Mutating a nanobody against a PH domain-containing protein

The target is a PH domain-containing protein from an uncultured Methanobacterium species.

Target sequence: MEKENLNKTDEIRKKEIANGIFRAYNVNNRLKNSTLTFQENSLLAVTDAHVLSKKREENNIPYSSIRSFKVHEQGLGKVVEIKTAAKNYKFHLFNTKAFVEFLNKKIK

Starting nanobody, numbered sequentially like the target: EVQLVESGGGQVETGGSLRLSCQASGSISSIFFMAWFRQRPGKEREFVATIDSYDGSTTYGSSVKGRFTISRDNAKSTVYLQMNSLKPEDTAVYYCYAYSEYRDSWGQGTQVTVSS

Computed backbone of the complex, before any changes:
Amino acid sequence: MEKENLNKTDEIRKKEIANGIFRAYNVNNRLKNSTLTFQENSLLAVTDAHVLSKKREENNIPYSSIRSFKVHEQGLGKVVEIKTAAKNYKFHLFNTKAFVEFLNKKIK
Amino acid sequence: EVQLVESGGGQVETGGSLRLSCQASGSISSIFFMAWFRQRPGKEREFVATIDSYDGSTTYGSSVKGRFTISRDNAKSTVYLQMNSLKPEDTAVYYCYAYSEYRDSWGQGTQVTVSS
């Protein structure tokens, strides 16, 4: 089987975003890289414990628990704040338009 | 994609200073943060310092806090590591790292050798 083209990283990234998978950065815990995945009933945040660590932490954010969300811009980046009754989440990510489109579909 | 090129390594006596540079190029507007890591002889790679692209905030590893300073020149897309009061245990290959929307990027590393 022929190996994939070495320059396909950007195309894989585009497919991930189209399927509701976003790379992010937890603003409260620098060095803790996150992947945000839109699931059927919840937004799943999987956060690495450390850049060099293979240990991961999972947080489920049920769409039903979300009271509001807001996009903030500062410097070169954008932060999506998600407010729930129990906890507020802040994620730095770049494709906030696509992220908000997915979120709106799930909350409505 | 982000490319990283380190420079500034070399040999220095105990108590001396060195300044490392890391120039980023490519998709630099998509970088979440940049960092320095090091690998000491016979040891696993370890965290040294990081600087956030969003607000410029910094964090340091406990063994270097107070002696090393990470900084950024926004106009040159360059991150620096000022290393003061160097000790033999600081001898390592120092690696620049960038976490971005596209992928993680590592530099090739620059050797720092601190003689007693």

Every structure and binding outcome here is a computed prediction, not a measurement.

For the first candidate, Tyr99Arg, binding to the target probably stays about the same. The binder's Tyr99, in CDR3, lies against target Arg23 and Asn33 and hydrogen-bonds to the backbone of Ala24. Arginine engages only Asn33, now with a hydrogen bond. Nearby, the binder's Tyr102 picks up target Thr9, Glu16 and Arg23, while its Ser100 and Glu101 lose backbone hydrogen bonds. Gains and losses seem to cancel, and the starting sequence remains the working design.

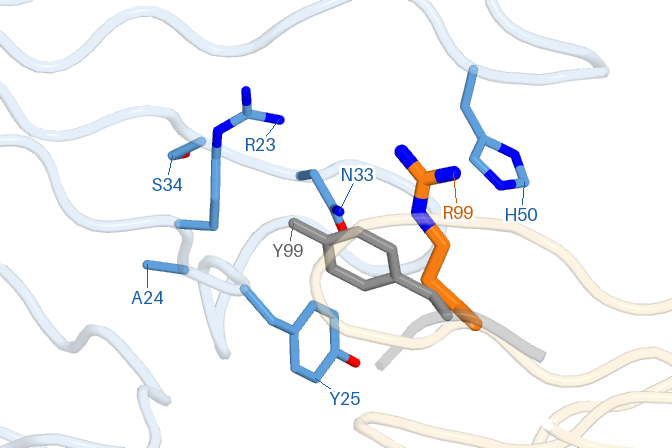
Tyr99Arg beside target Arg23, Ala24 and Asn33, with the old side chain gray, the new one orange and target residues blue. Dashes in these pictures mark polar contacts in a single prediction; only those that persist from model to model count as bonds in the text.

In the Ile31Leu variant, the binder's predicted hold on the target is weaker. Ile31, in CDR1, only grazes target Phe94, yet with leucine the complex cannot be modelled confidently. So light a contact does not explain the result, though isoleucine may help shape the loop.

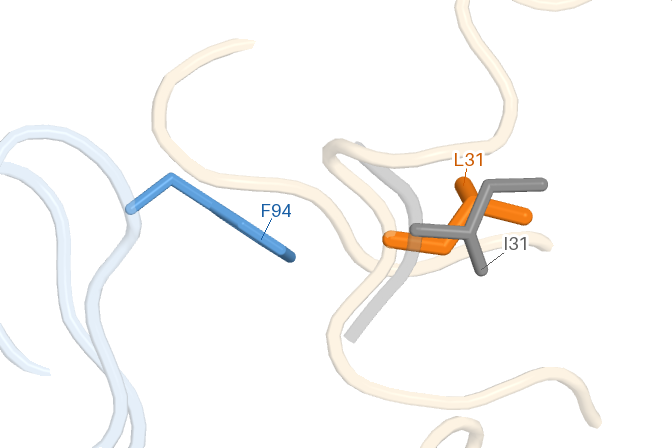
Ile31Leu near target Phe94, overlaid on the earlier design's pose.

The Glu101Leu variant is expected to be a weaker binder than the working design. Glu101, in CDR3, forms a salt bridge and a backbone hydrogen bond with Arg13 on the target's helix, and rests against target Phe94. Leucine could suit the aromatic ring but cannot pair with a charge, which may be why no reliable binding arrangement emerges.

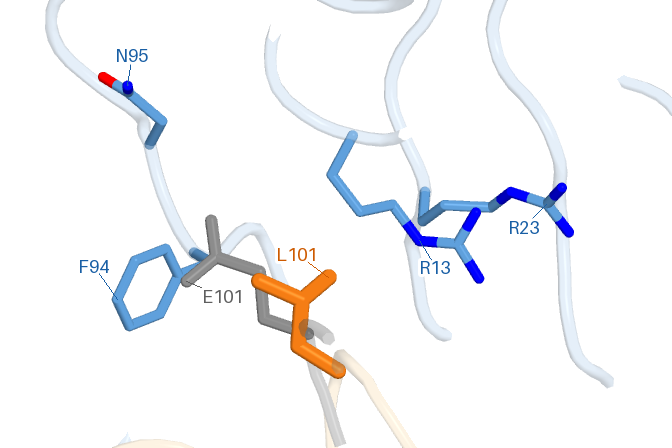
Glu101Leu with target Arg13, Arg23 and Phe94.

Benchmarked against the working design, Ile31Met/Phe32His ranks lower for predicted binding. Unlike its peripheral neighbor, the binder's Phe32 sits deep in the interface, among target Arg23, Ala24, Tyr25, His92, Leu93 and Phe94. A smaller, more polar histidine plausibly fills this site less well, but the variant's placement is uncertain and either mutation could be responsible.

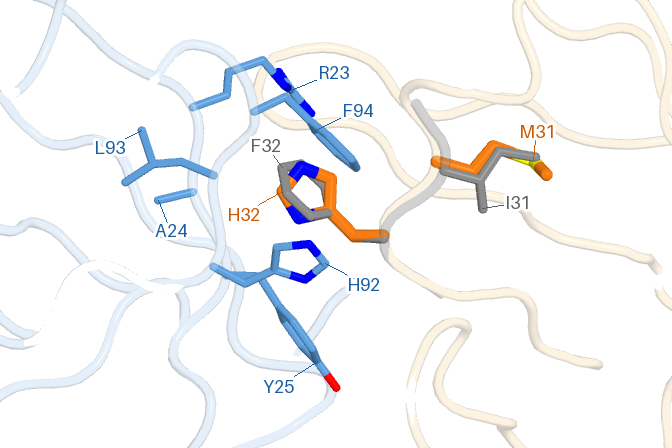
Ile31Met/Phe32His overlaid on the earlier design's pose, with target Tyr25, His92 and Phe94.

Here is the prediction for Glu101Trp: binding is down. Tryptophan offers a broad ring to target Phe94, but the model finds no convincing fit. Like leucine, it removes the negative charge facing target Arg13, and extra hydrophobic surface appears to be no substitute.

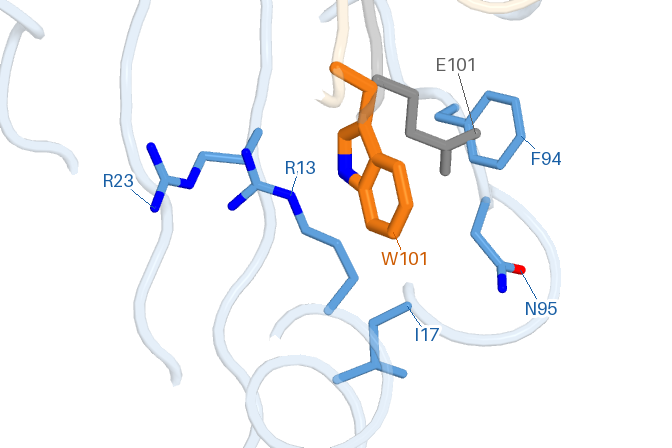
Glu101Trp with target Arg13, Arg23 and Phe94.

With Ser57Arg, the nanobody likely ranks below the working design as a binder. Ser57, in CDR2, hydrogen-bonds to target Arg30. Swapping its small hydroxyl for a long, positive side chain could bring both crowding and repulsion, although the resulting complex is too uncertain to show either.

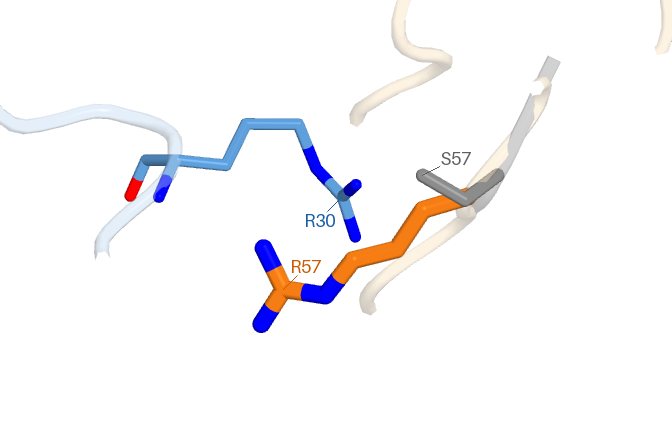
Ser57Arg near target Arg30, overlaid on the earlier design's pose.

For Tyr99Trp, binding probably deteriorates. Tryptophan keeps this CDR3 position aromatic, but it is bulkier and lacks tyrosine's hydroxyl, and no dependable structure results. The space by target Arg23, Ala24 and Asn33 may accept a flexible arginine more readily than a rigid double ring.

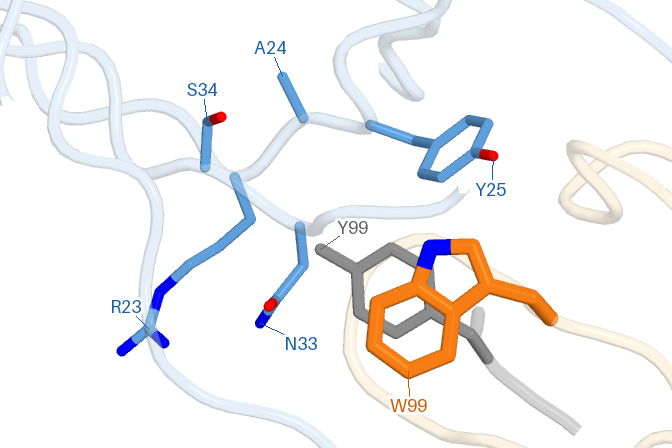
Tyr99Trp with target Arg23, Ala24 and Asn33.

In the Phe32Val variant, the modelled grip on the target is weaker, and where the binder sits becomes unclear. Valine is hydrophobic but probably too short to span the site between target Tyr25, His92 and Phe94. With Phe32 mutated on its own, the case for a full-sized ring here is more direct.

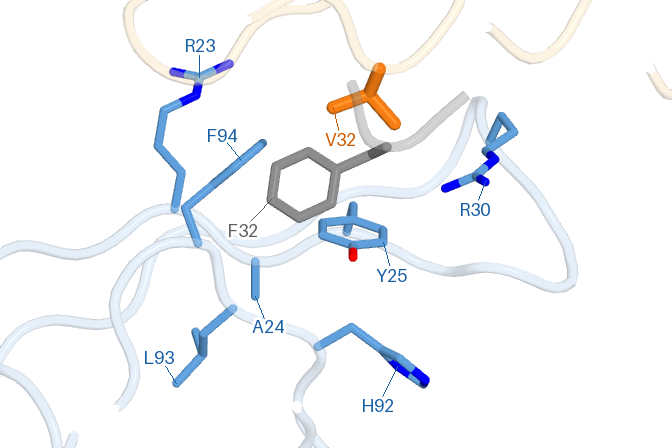
Phe32Val with target Arg23, Tyr25, His92 and Phe94.

The Tyr54Phe variant is predicted to be a stronger binder than the working design. Tyr54, in CDR2, hydrogen-bonds to target Gln74 and lies against Gly77, Val79 and His92. Without the hydroxyl, the ring leaves Gln74 and Val79, keeps Gly77 and His92, and meets Tyr25, Leu76 and Phe94. Freedom to settle among these largely nonpolar neighbors seems worth more than the hydrogen bond. This candidate becomes the working design.

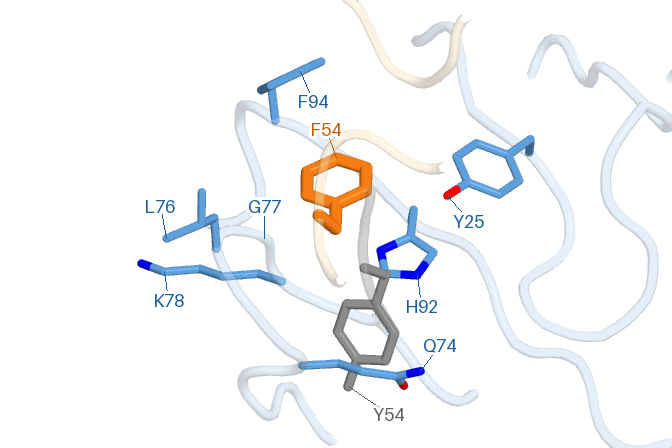
Tyr54Phe with target Tyr25, Gln74, Leu76, His92 and Phe94.

Set against that design, Tyr99Arg/Asp104Arg ranks lower for computed binding. In CDR3, Arg99 trades tyrosine's hydrogen bonds to the target backbone for a salt bridge with target Asp48. Meanwhile, the salt bridge from Asp104 to target Arg23 disappears, and Arg104 merely brushes Asn33 and Val51. The binder shifts, and its Asp52 loses a hydrogen bond to target Tyr25. The new charge pair apparently does not cover these losses.

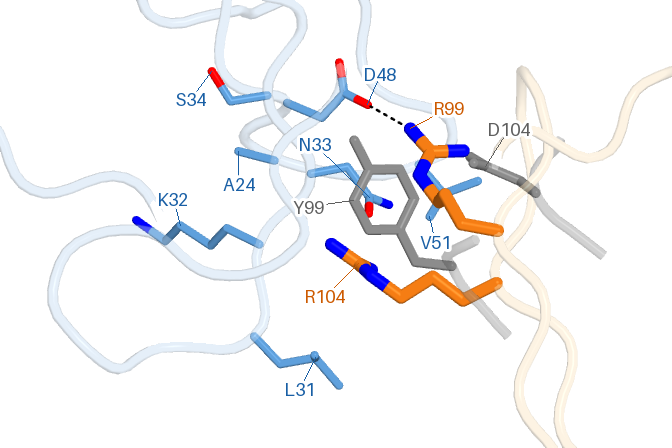
Tyr99Arg/Asp104Arg with target Ala24, Asn33, Asp48 and Val51.

The prediction for Asp104Arg alone is that binding is sharply down, with no trustworthy model of the complex. In this working design Asp104 pairs with target Arg23, so reversing its charge probably turns attraction into repulsion. The previous candidate's milder loss suggests that Arg99 partly cushions the change.

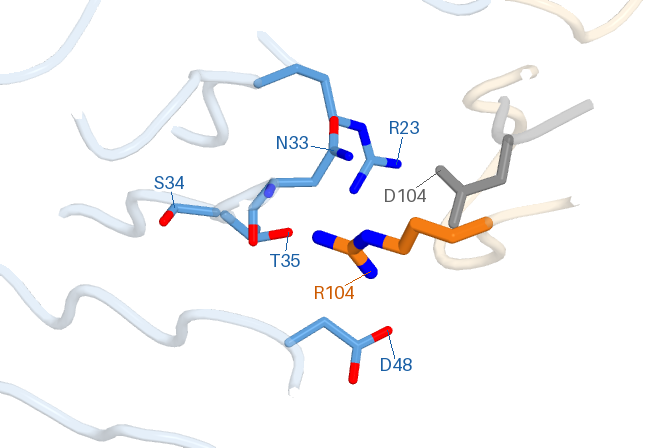
Asp104Arg with target Arg23, Asn33 and Asp48.

With Asp52Leu/Tyr99Arg, the nanobody likely ranks above the working design. In CDR2, Asp52 had a salt bridge to target Arg30 and a hydrogen bond to target Tyr25, whereas leucine simply leans on the Tyr25 ring. Arg99 again reaches target Asp48, and the binder shifts, bringing its Phe32 against target Asn33 and its Glu101 against target Arg23. Nonpolar contact at one site and a charge pair at the other may suit this new position, though their separate shares are unknown. Both mutations are carried forward.

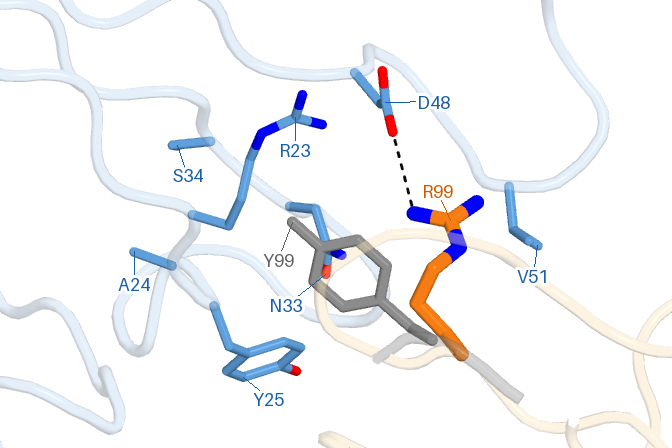
The Tyr99Arg mutation of Asp52Leu/Tyr99Arg, with target Arg23, Asn33 and Asp48.

For Asp104Arg on this new background, binding probably improves a great deal. Since the shift, Asp104 has had no stable partner, so there is no longer a salt bridge to sacrifice. Arginine now pairs with target Asp48 and hydrogen-bonds to the backbone of target Val51 and Ser53, while the binder's Asp55 gains a hydrogen bond to target Gln74. The mutation joins the working design. Its reversal of fortune suggests that a side chain's value depends on how the rest of the binder positions it.

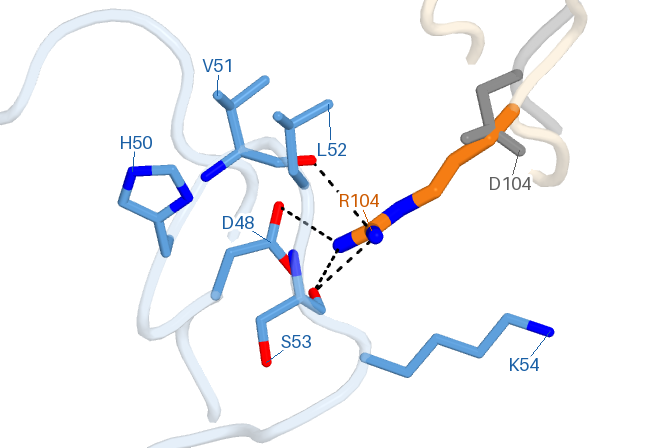
Asp104Arg with target Asp48, Val51 and Ser53.

In the Phe54Trp/Tyr97Gly variant, the expected hold on the target is much weaker. The binder's Phe54 by now lies against target Gln74, Gly77, Val79 and His92, with a backbone hydrogen bond to Leu76. Tryptophan loses Gly77 and that bond, and glycine in CDR3 gives up Tyr97's contact with target Val51. The binder moves, separating its Asp55 from target Gln74 and its Phe32 from target Arg23. Too much bulk at one site, too little at the other, or both could be the cause.

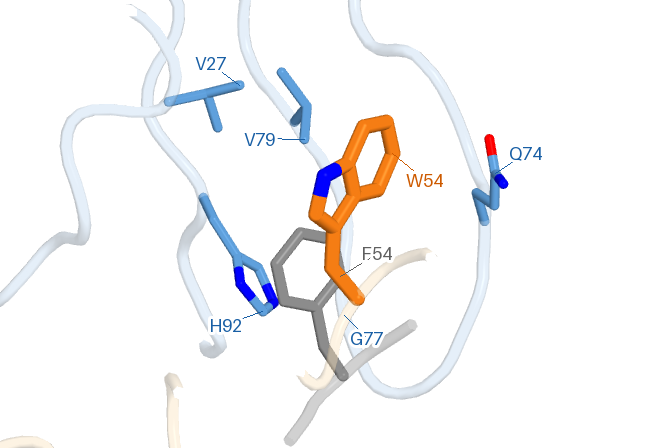
The Phe54Trp mutation of Phe54Trp/Tyr97Gly, with target Gln74, Gly77, Val79 and His92.

The Ser30Arg variant is modelled as a stronger binder than the working design. Ser30, in CDR1, scarcely reaches target Arg13 and Phe94. Arginine stretches along both and hydrogen-bonds to target Asn95, while the binder's Tyr102 also comes against Arg13. These gains seem to outweigh the closeness of two positive charges and some lost contact with target Asn33. The mutation is kept.

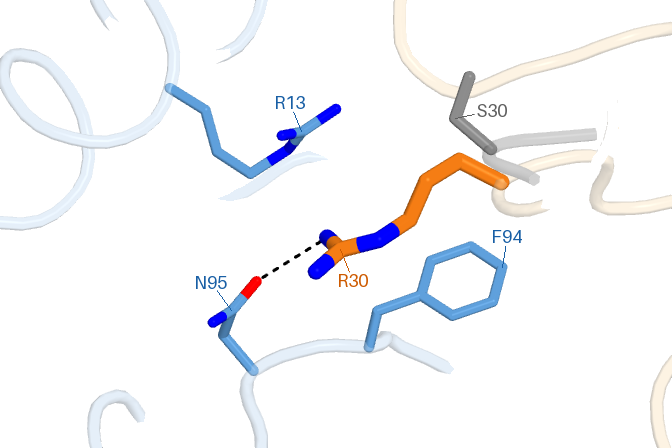
Ser30Arg with target Arg13, Phe94 and Asn95.

Compared with the updated working design, Glu101Gly ranks far lower for predicted binding, and the complex cannot be placed with confidence. Glycine removes the side chain that pairs with target Arg13 and lies against target Arg23 and Phe94. It may also loosen CDR3.

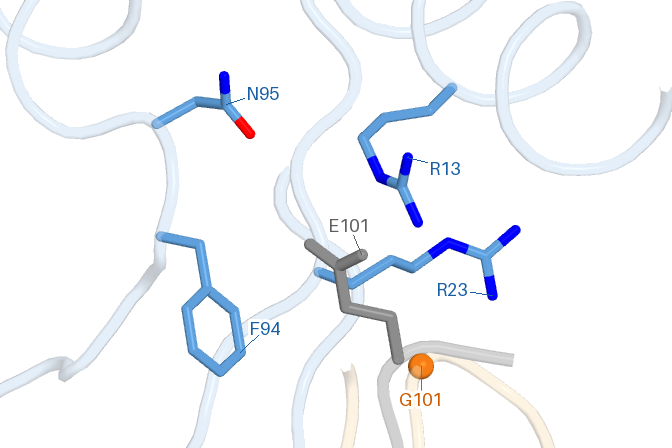
Glu101Gly overlaid on the earlier design's pose, with target Arg13, Arg23 and Phe94.

Here is the computed call for Ser29Tyr/Glu101Pro: binding is steeply down. In CDR1, tyrosine only skims target Phe94, as serine did. Proline keeps contact with target Arg23 and Phe94 but loses the salt bridge to Arg13, and the binder's Arg30 also stops resting against Arg13. The two mutations are not separated, but the result fits every other replacement of Glu101 in pointing to its charge.

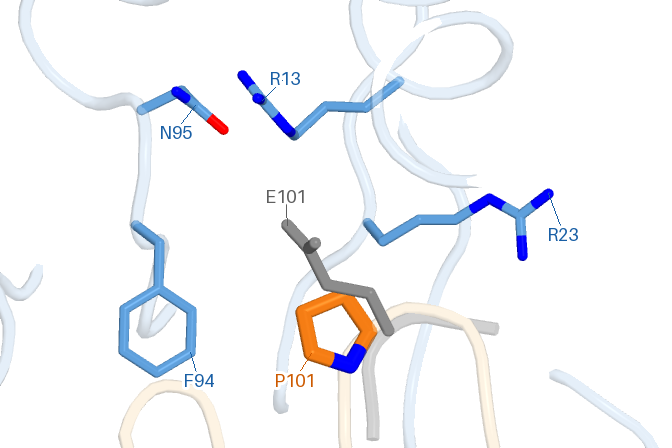
The Glu101Pro mutation of Ser29Tyr/Glu101Pro, with target Arg13, Arg23 and Phe94.

With Ile31Phe/Tyr102Gly, the nanobody likely ranks far below the working design. Phenylalanine stays as marginal to target Phe94 as isoleucine was. Tyr102, in CDR3, covers Thr9, Ile12, Arg13 and Glu16 on the target's helix, hydrogen-bonds to Glu16 and touches Arg23, and glycine retains almost none of this. The binder's Arg30 also loses target Arg13 and Asn95. The missing tyrosine is the more obvious suspect, but position 31 has already proved sensitive.

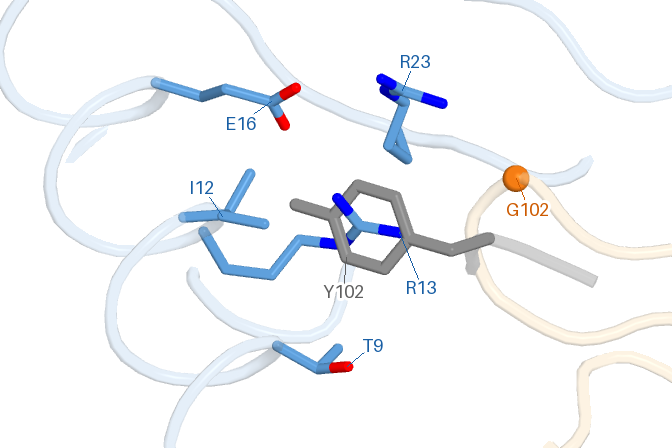
The Tyr102Gly mutation of Ile31Phe/Tyr102Gly, with target Thr9, Ile12, Arg13, Glu16 and Arg23.

For Phe54Leu/Arg99Trp, binding probably deteriorates badly. Leucine keeps the same target partners as Phe54. Tryptophan still touches target Asn33 but cannot form the salt bridge to Asp48, and the binder's Tyr102 lets go of target Glu16. This points toward position 99, where tryptophan fared poorly before, without clearing the smaller leucine.

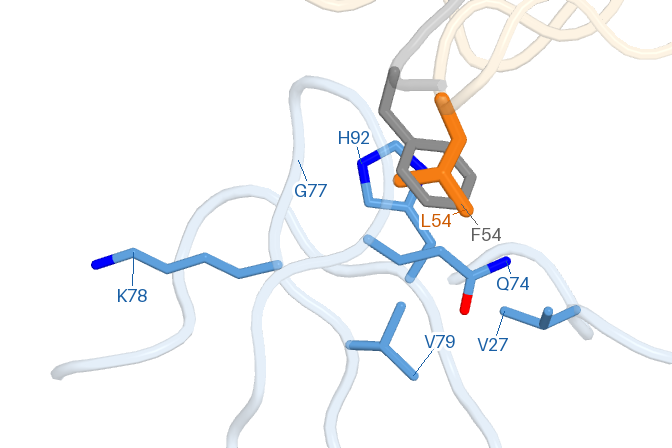
The Phe54Leu mutation of Phe54Leu/Arg99Trp, with target Gln74, Gly77, Val79 and His92.

The best design overall is Ser30Arg/Asp52Leu/Tyr54Phe/Tyr99Arg/Asp104Arg. It is predicted to bind far better than the starting nanobody, with a confidently modelled interface.

Final sequence: EVQLVESGGGQVETGGSLRLSCQASGSISRIFFMAWFRQRPGKEREFVATILSFDGSTTYGSSVKGRFTISRDNAKSTVYLQMNSLKPEDTAVYYCYARSEYRRSWGQGTQVTVSS

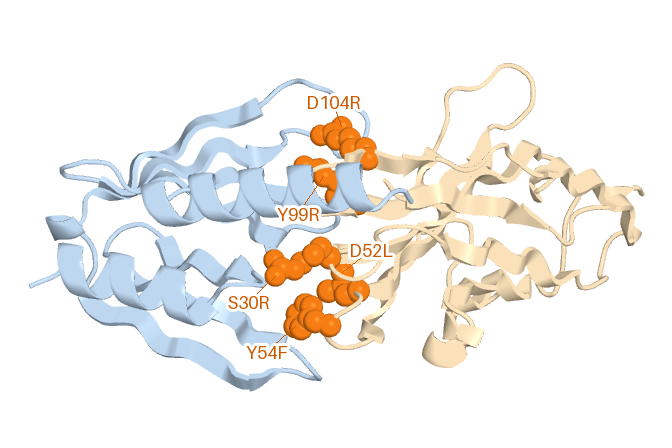
The whole final complex, with the target pale blue, the binder pale orange and side chains that differ from the start shown as orange spheres.

The predictions favor a hydrophobic center on the binder. Phe32 fills the site by target Tyr25, His92 and Phe94, Phe54 lies over target Gly77 and Val79, and Leu52 meets target Tyr25. The binder's Phe33, Phe37, Phe47, Tyr97 and Trp106 extend this surface across target Leu31, Val51 and Leu52, though none of them was mutated alone.

Around that center, the predictions favor well-placed polar side chains. The target's helix suits an acid at binder position 101 for Arg13 and a tyrosine at 102 reaching Glu16. A long arginine at binder position 30 can extend to target Asn95. Target Asp48 suits arginines at 99 and 104, but Arg104 pays off only once Leu52 and Arg99 are both in place and the aspartate it replaces has lost its partner.

The same predictions argue against removing Glu101's charge, shrinking Phe32, placing tryptophan at 99 or setting an arginine at 57 opposite target Arg30. Stripping Tyr97 or Tyr102 to glycine also looks unfavorable, though each was tried only in a pair, and Ile31 seems best left alone despite its slight contact with the target.